The target was a CSD domain-containing protein from Gammaproteobacteria.

Target sequence: MASGKVKWFNNAKGFGFLIADGKEMGDIFAHYSQIVGEGYKSLKANDRVLFDIIEGPKGPHACSIRSEANATQATGAQAHTQQDTVKA

Starting binder sequence: SNFFAAGRYIFRLNLTYIKGGVTVTRNIEVTVTPYSVDLSPKLEQEVLDVLGDAMDSAFRQRDDRLFMRAADYAIDFFRILKHKERLENQ

Modelled complex:
């Protein structure tokens, strides 16, 4: 599982690209069907996301895409680690 | 990094998918060289529309093979678009 951010995403066409943290892999393809969770499946530029990477013949694809906030909730533990966070 | 520095490349899109309840087949070719991309704005938009439609169709039909093919085409095509943009900035 990798972390990164949305480079851009066109909600009308249903696809876009992600950038992985700490690696220079180039853009990673993302389609709305690979977004996990309930509700409207869309992404916005600069959203923080977690995803798996599959290498295809033409380059990397993202799978199991979810926001970092949702990933924290999806681990079965809410963000109880601390309490009230201080905004930057 | 110049993905196309090695020579001529022909992007050949061939996809069959369902749109508006009917089966459609699209064939599109784009020739790419280290120094040129034979791609009009109209053809560019057509490719992007086909890719979006094919992936949406593949997802609704649970057709993983079509989805992966269309996604691979999208990756390849976006590299071509980056190459074209780089050439235009020279």
């Amino acid at each position: 599982m990798a972390s990164g951010k949305v480079k851009w995403f066109n909600n009308a066409k249903g696809f876009g690209f992600l950038i992985a943290d700490g690696k220079e892999m180039g853009d990673i393809f993302a389609h709305y069907s690979q977004i996990v969770g309930e509700g409207y499946k869309s992404l916005k530029a600069n959203d923080r996301v977690l995803f798996d990477i599959i290498e295809g013949p033409k380059g990397p694809h993202a799978c199991s895409i979810r926001s970092e906030a949702n990933a924290t909730q999806a681990t079965g533990a809410q963000a109880h680690t601390q309490q009230d966070t201080v905004k930057a | 990094s110049n993905f196309f520095a090695a020579g001529r490349y022909i992007f050949r899109l061939n996809l069959t998918y369902i749109k508006g309840g009917v089966t459609v087949t699209r064939n599109i070719e784009v020739t790419v060289t280290p120094y040129s991309v034979d791609l009009s704005p109209k053809l560019e938009q057509e490719v992007l529309d086909v890719l979006g439609d094919a992936m949406d169709s593949a997802f609704r039909q649970r057709d993983d093979r079509l989805f992966m093919r269309a996604a691979d085409y999208a990756i390849d095509f976006f590299r071509i678009l980056k190459h074209k943009e780089r050439l235009e900035n020279q």

All structures and outcomes described here are a model's predictions, plausible but not checked by experiment.

D49H, made on the starting binder as the first baseline, was a probable wash for predicted binding. D49, in the binder's second helix, had formed a salt bridge with target K13, whereas histidine only grazed that lysine. The charge pair therefore seemed dispensable in this setting. The starting binder remained the baseline.

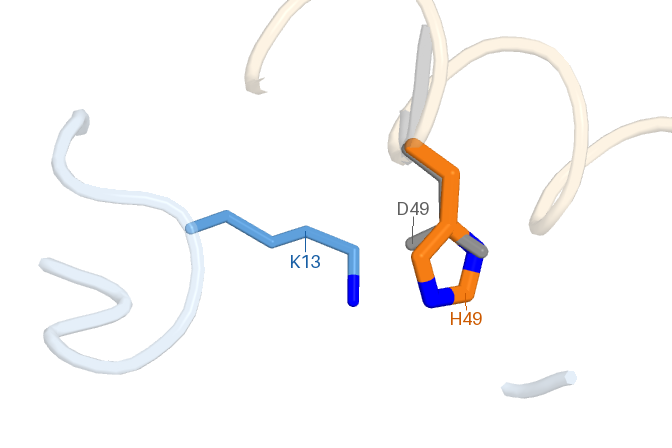
D49H beside target K13, with the old binder laid onto the new pose, the old side chain in gray, the new one in orange and the target residue in blue. Here and below, any dashes link polar atoms that lie close in one sampled model; the text follows the consensus of the predictions, so the two can differ.

The predicted affinity conferred by M55S trailed that of the baseline. M55, also in helix 2, had rested against target F15, F29 and H31. The serine design could not be placed on the target with confidence, so its contacts were unknown. A short polar side chain probably could not cover these rings as the long, flexible methionine had, and M55 was kept.

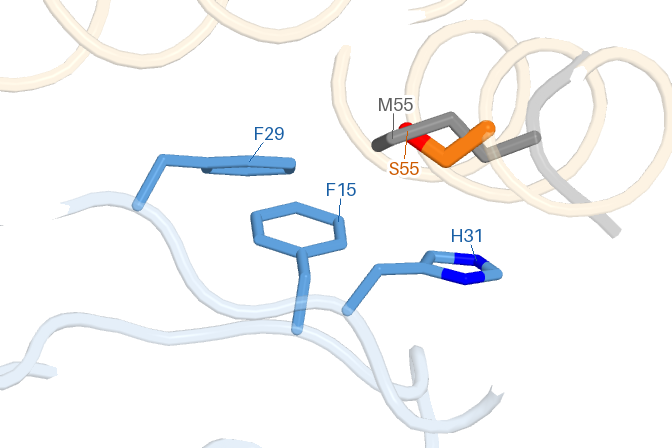
M55S with target F15, F29 and H31.

Taken on its own, I75V appeared to disfavor binding in the model. I75, in the binder's third helix, had packed against target F29, K58, G59 and H61. Valine is just one carbon smaller, yet no reliable pose emerged for this design. The extra reach of isoleucine may have been needed to fill the site, and the mutation was dropped.

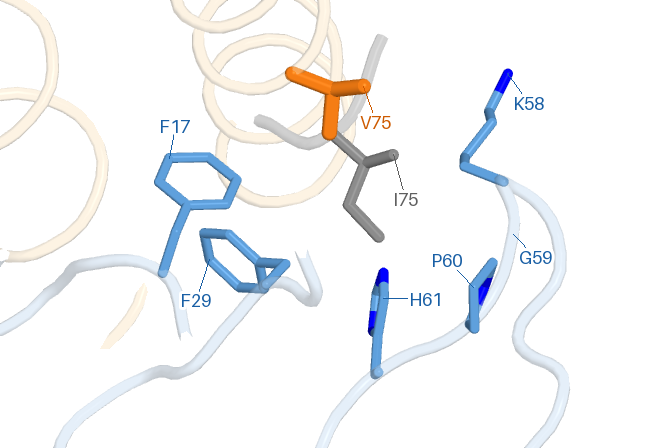
I75V among target F17, F29, K58, G59, P60 and H61.

When F59L was applied, contact with the target was predicted to strengthen greatly. Phenylalanine at this helix 2 position had lain against target Y32 and S33, while leucine lay against H31 and S33. Binder L48 traded target K13 for W8, binder D49 packed against K13, and binder L51 met target F15. Binder D72 lost its packing with target P57 and its hydrogen bond to H61. The smaller leucine may have let the helix settle better on the target's aromatic surface. This design became the baseline.

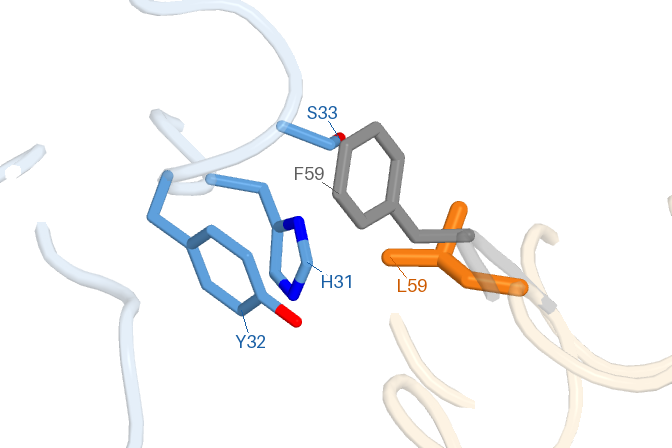
F59L next to target H31, Y32 and S33.

F78I was a probable large impairment to predicted binding. F78, in helix 3, had spanned target K7, W8, F17 and D27, but isoleucine reached only W8 and F17. Binder L48 also slipped from target W8 back to K13, and binder L59 picked up target Y32. Isoleucine seemed to give up the polar edge of this site while offering little in return. The baseline was unchanged.

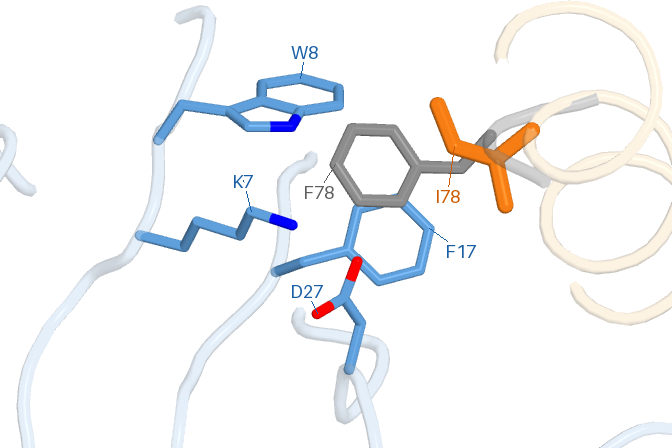
F78I with target K7, W8, F17 and D27.

The computed affinity conferred by F78K fell far below that of the baseline. Lysine kept the contacts with target W8, F17 and D27 and formed a salt bridge with D27, but it brought a positive charge close to target K7. Binder K82 lost its own bridge to D27, and binder L48 left target W8. The new charge pair probably just displaced an existing one while adding repulsion. The mutation was not kept.

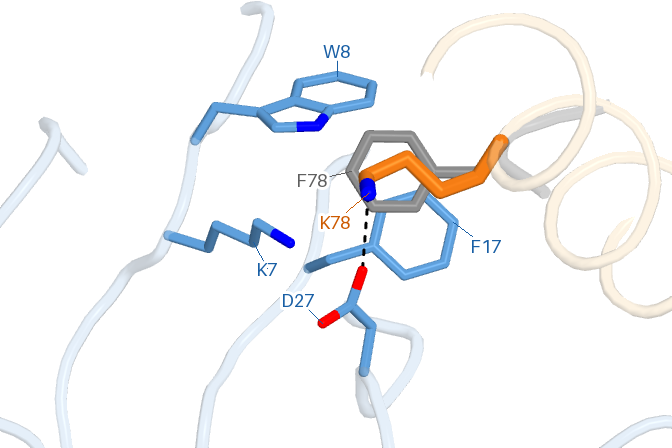
F78K among target K7, W8, F17 and D27.

By itself, L59A appeared to disfavor modelled binding strongly. Leucine had sat against target H31 and S33, which alanine scarcely reached. Binder L48, D49 and A74 lost their packing with target W8, K13 and F15, respectively, although binder D72 regained its earlier contacts. Together with F59L, this suggested that a medium-sized side chain fitted best here. L59 stayed.

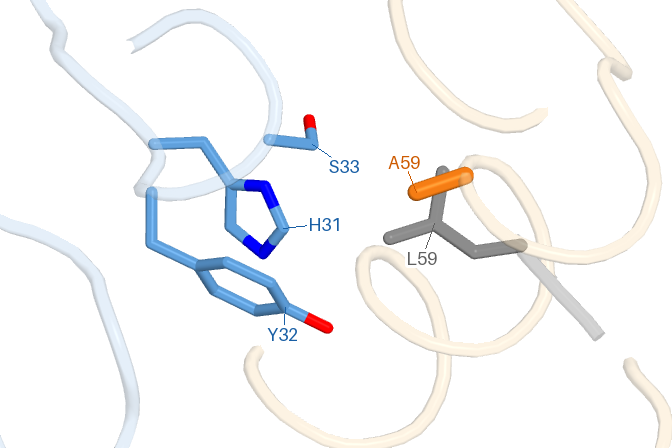
L59A beside target H31, Y32 and S33.

With L51W applied, the hold on the target was expected to weaken sharply. L51, in helix 2, had touched only target F15, and tryptophan extended to F29 and H31 as well. However, binder M55 came off F15, and binder L48 and D49 lost their packing with target W8 and K13. The bulky ring probably competed for a surface that M55 already covered. The design was set aside.

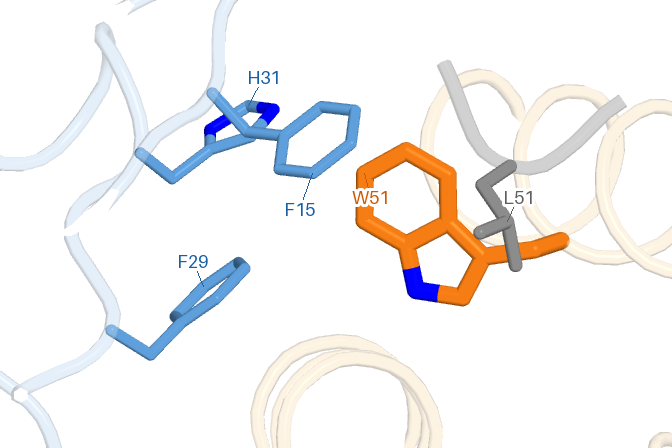
L51W with target F15, F29 and H31.

D56W was, by prediction, a probable major impairment. D56, in helix 2, had hydrogen-bonded to target Y32. Tryptophan instead bonded to the backbone of target K13 and lay against G14, H31 and Y32. The broader contact did not account for the decline, though the aspartate's bond to the tyrosine may have been worth more than what replaced it. D56 was retained.

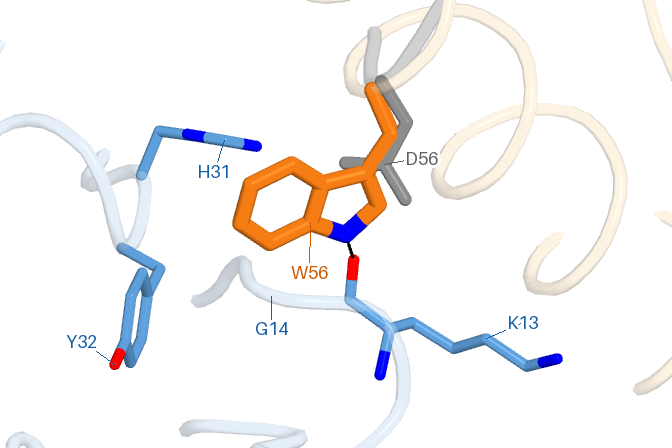
D56W with target K13, G14, H31 and Y32, the old binder laid onto the new pose.

The predicted affinity conferred by L48I exceeded that of the baseline. Leucine at this helix 2 position had contacted target W8 and F15, and isoleucine held both while adding K13. The salt bridge to that lysine passed from binder D49 to binder D53. Branching closer to the backbone may have suited the space between the rings and the lysine's hydrocarbon stem. The baseline became F59L+L48I.

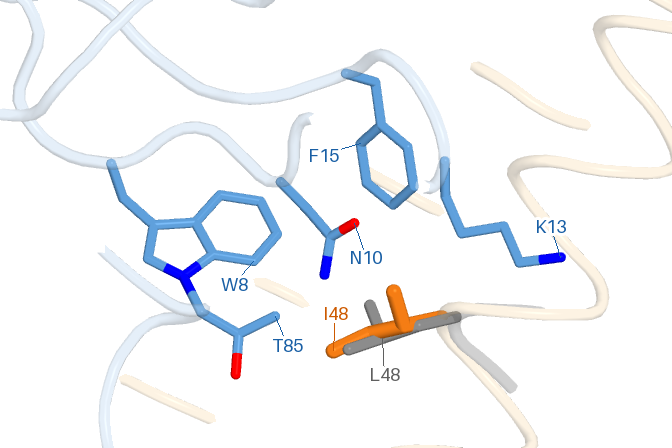
L48I among target W8, N10, K13, F15 and T85.

Considered alone, D53Y appeared to work against binding in the model. Tyrosine leaned on target K13 but could not reproduce the salt bridge that D53 had made from helix 2. The bridge returned to binder D49, and binder I48 lost target W8. An acid at position 53 may thus have helped hold the arrangement that came with L48I. The mutation was not carried forward.

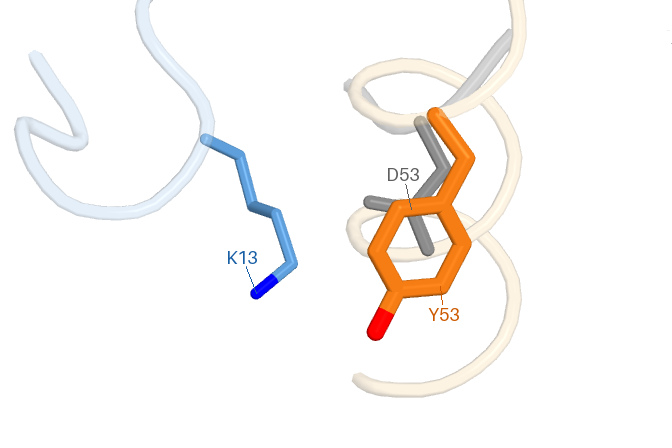
D53Y beside target K13.

When E85S was introduced, binding was predicted to weaken. Neither glutamate nor serine at this position, late in the binder's third helix, made lasting contact with the target, so the contacts did not explain the result. Serine's lower preference for helices was one possible cause. The baseline kept E85.

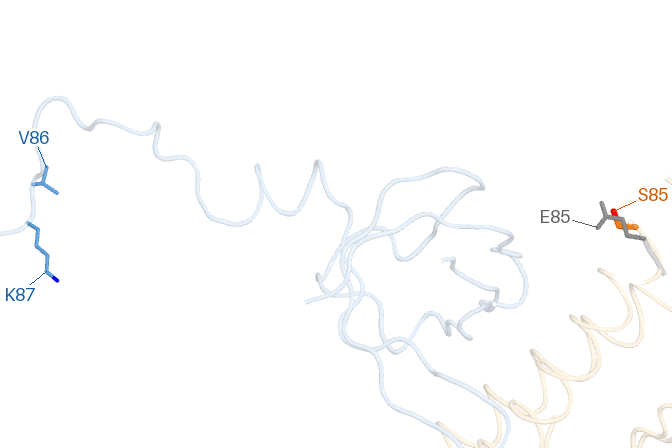
E85S near target V86 and K87.

F67D was a probable severe impairment to computed binding. F67, in helix 3, had packed against target F29 and H31, whereas aspartate found no stable partner. Binder I48, A74 and K82 also lost their packing with target W8, F15 and D27, respectively. Replacing a nonpolar ring with a small charged group probably loosened the fit well beyond this site. The design was dropped.

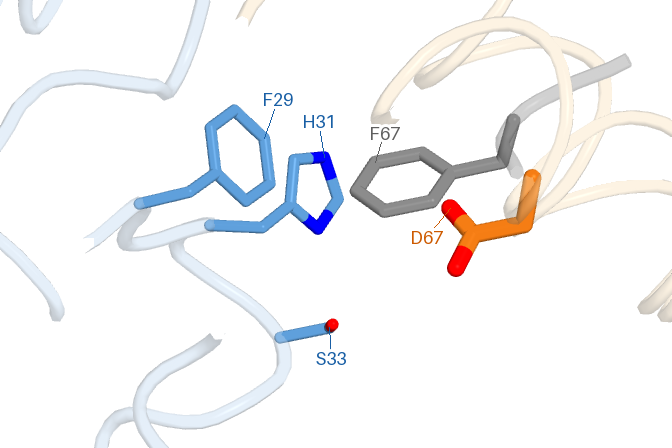
F67D with target F29, H31 and S33.

The modelled affinity conferred by D49Q lagged far behind that of the baseline. Binder D49 now packed against target K13 without a salt bridge, and glutamine did the same. The only other change was a contact gained between binder L59 and target Y32. The contacts left so large a loss unexplained, particularly as histidine had been tolerated here in the starting binder. D49 stayed.

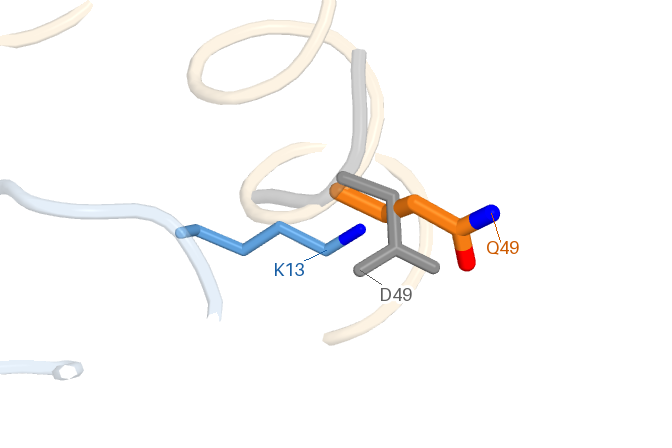
D49Q next to target K13.

Taken on its own, R86K appeared to be binding-neutral in the model. Near the end of helix 3, neither arginine nor lysine engaged the target steadily. The exchange preserved the positive charge and presumably changed little that the target could sense. The baseline kept R86.

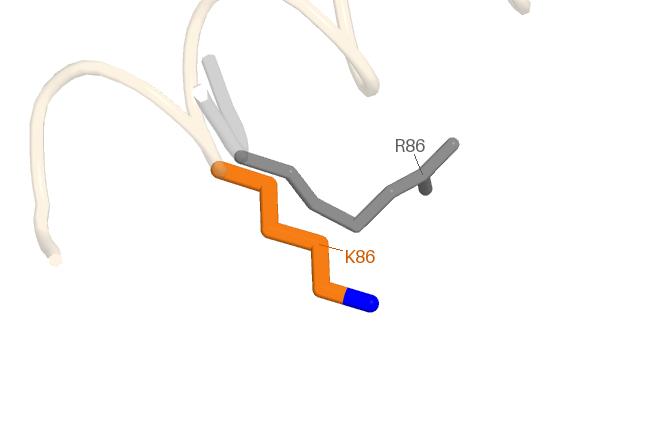
R86K, with no target residue close enough to be drawn.

With E85K in place, contact with the target was expected to persist about unchanged. Like the glutamate before it, lysine had no lasting partner on the target. Tolerance of a charge reversal suggested that the loss with serine had not been a matter of charge, and both glutamate and lysine suit helices well. The mutation was not adopted.

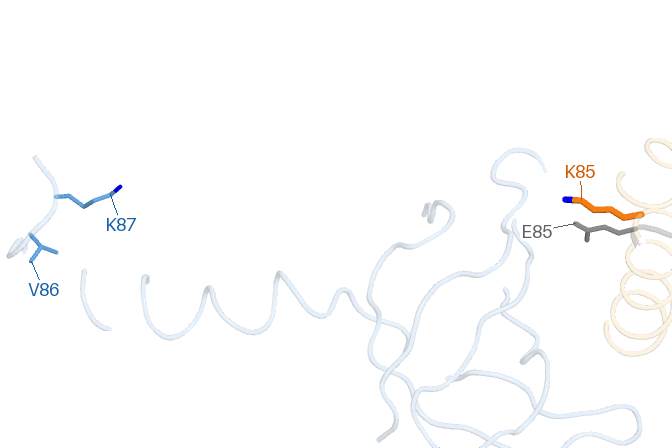
E85K near target V86 and K87.

F67Y was a probable large setback for predicted binding. Tyrosine kept the contact with target H31 but lost F29. As with F67D, binder I48, A74 and K82 no longer packed against target W8, F15 and D27, although binder I75 gained target H61. Even an added hydroxyl seemed to be poorly accommodated, pointing to a preference for a wholly nonpolar side chain. F67 was retained.

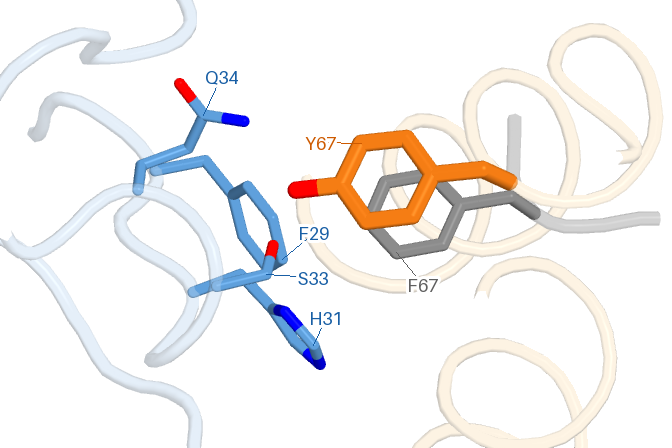
F67Y among target F29, H31, S33 and Q34.

The predicted affinity conferred by F78N surpassed that of the baseline. Where phenylalanine had simply packed against target K7, W8, F17 and D27, asparagine hydrogen-bonded to W8 and D27 and still touched F17. Binder I48 also gained target N10. A neutral amide can both donate and accept hydrogen bonds, so it probably satisfied polar groups that isoleucine could not, without lysine's charge near target K7. The baseline became F59L+L48I+F78N.

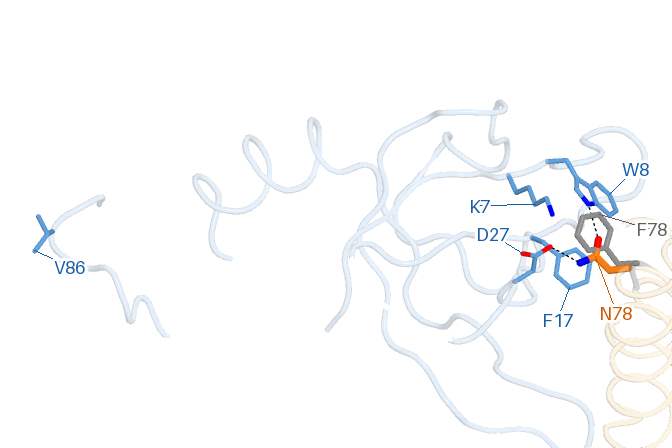
F78N with target K7, W8, F17, D27 and V86.

When D76E was applied, binding was predicted to stay much the same. Both acids at this helix 3 position lay against target K58 and formed a salt bridge with it. The flexible lysine probably accommodated the extra length of glutamate. The baseline kept D76.

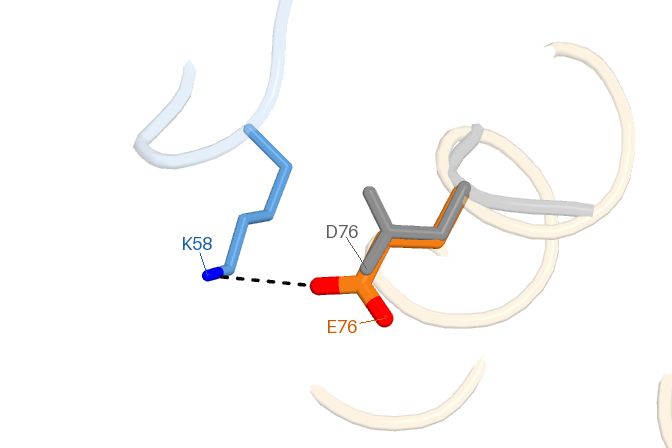
D76E beside target K58.

The best design overall was F59L+L48I+F78N. It was predicted to bind far better than the starting binder, and its interface was modelled with confidence.

Final binder sequence: SNFFAAGRYIFRLNLTYIKGGVTVTRNIEVTVTPYSVDLSPKLEQEVIDVLGDAMDSALRQRDDRLFMRAADYAIDFNRILKHKERLENQ

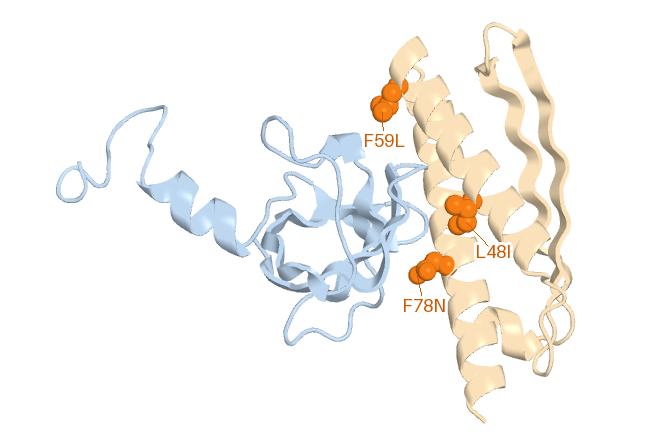
The whole final complex, with the target in pale blue, the binder in pale orange and the side chains that differ from the start as orange spheres.

The predictions favored a binder whose second and third helices covered the target's exposed rings with closely fitted nonpolar side chains. Binder I48 lay on target W8 and F15, M55 on target F15, F29 and H31, F67 on target F29 and H31, and I75 on target F17, F29, K58 and G59. Size mattered in both directions. Leucine did far better than phenylalanine or alanine at binder position 59, and far better than tryptophan at position 51.

Around this core, the predictions favored polar residues matched to particular partners. A neutral amide at binder position 78 bonded to target W8 and D27, and binder D56 bonded to target Y32. Acids at binder positions 53 and 76 paired with target K13 and K58, with either acid serving at 76. Binder K82 paired with target D27, though it was never varied.

The changes to avoid in the binder, according to the predictions, were shortening M55, L59 or I75, placing bulky aromatics at 51, 53 or 56, adding polarity at 67, and using isoleucine or lysine at 78. Glutamine at 49 and serine at 85 were also disfavored, for reasons the contacts did not reveal.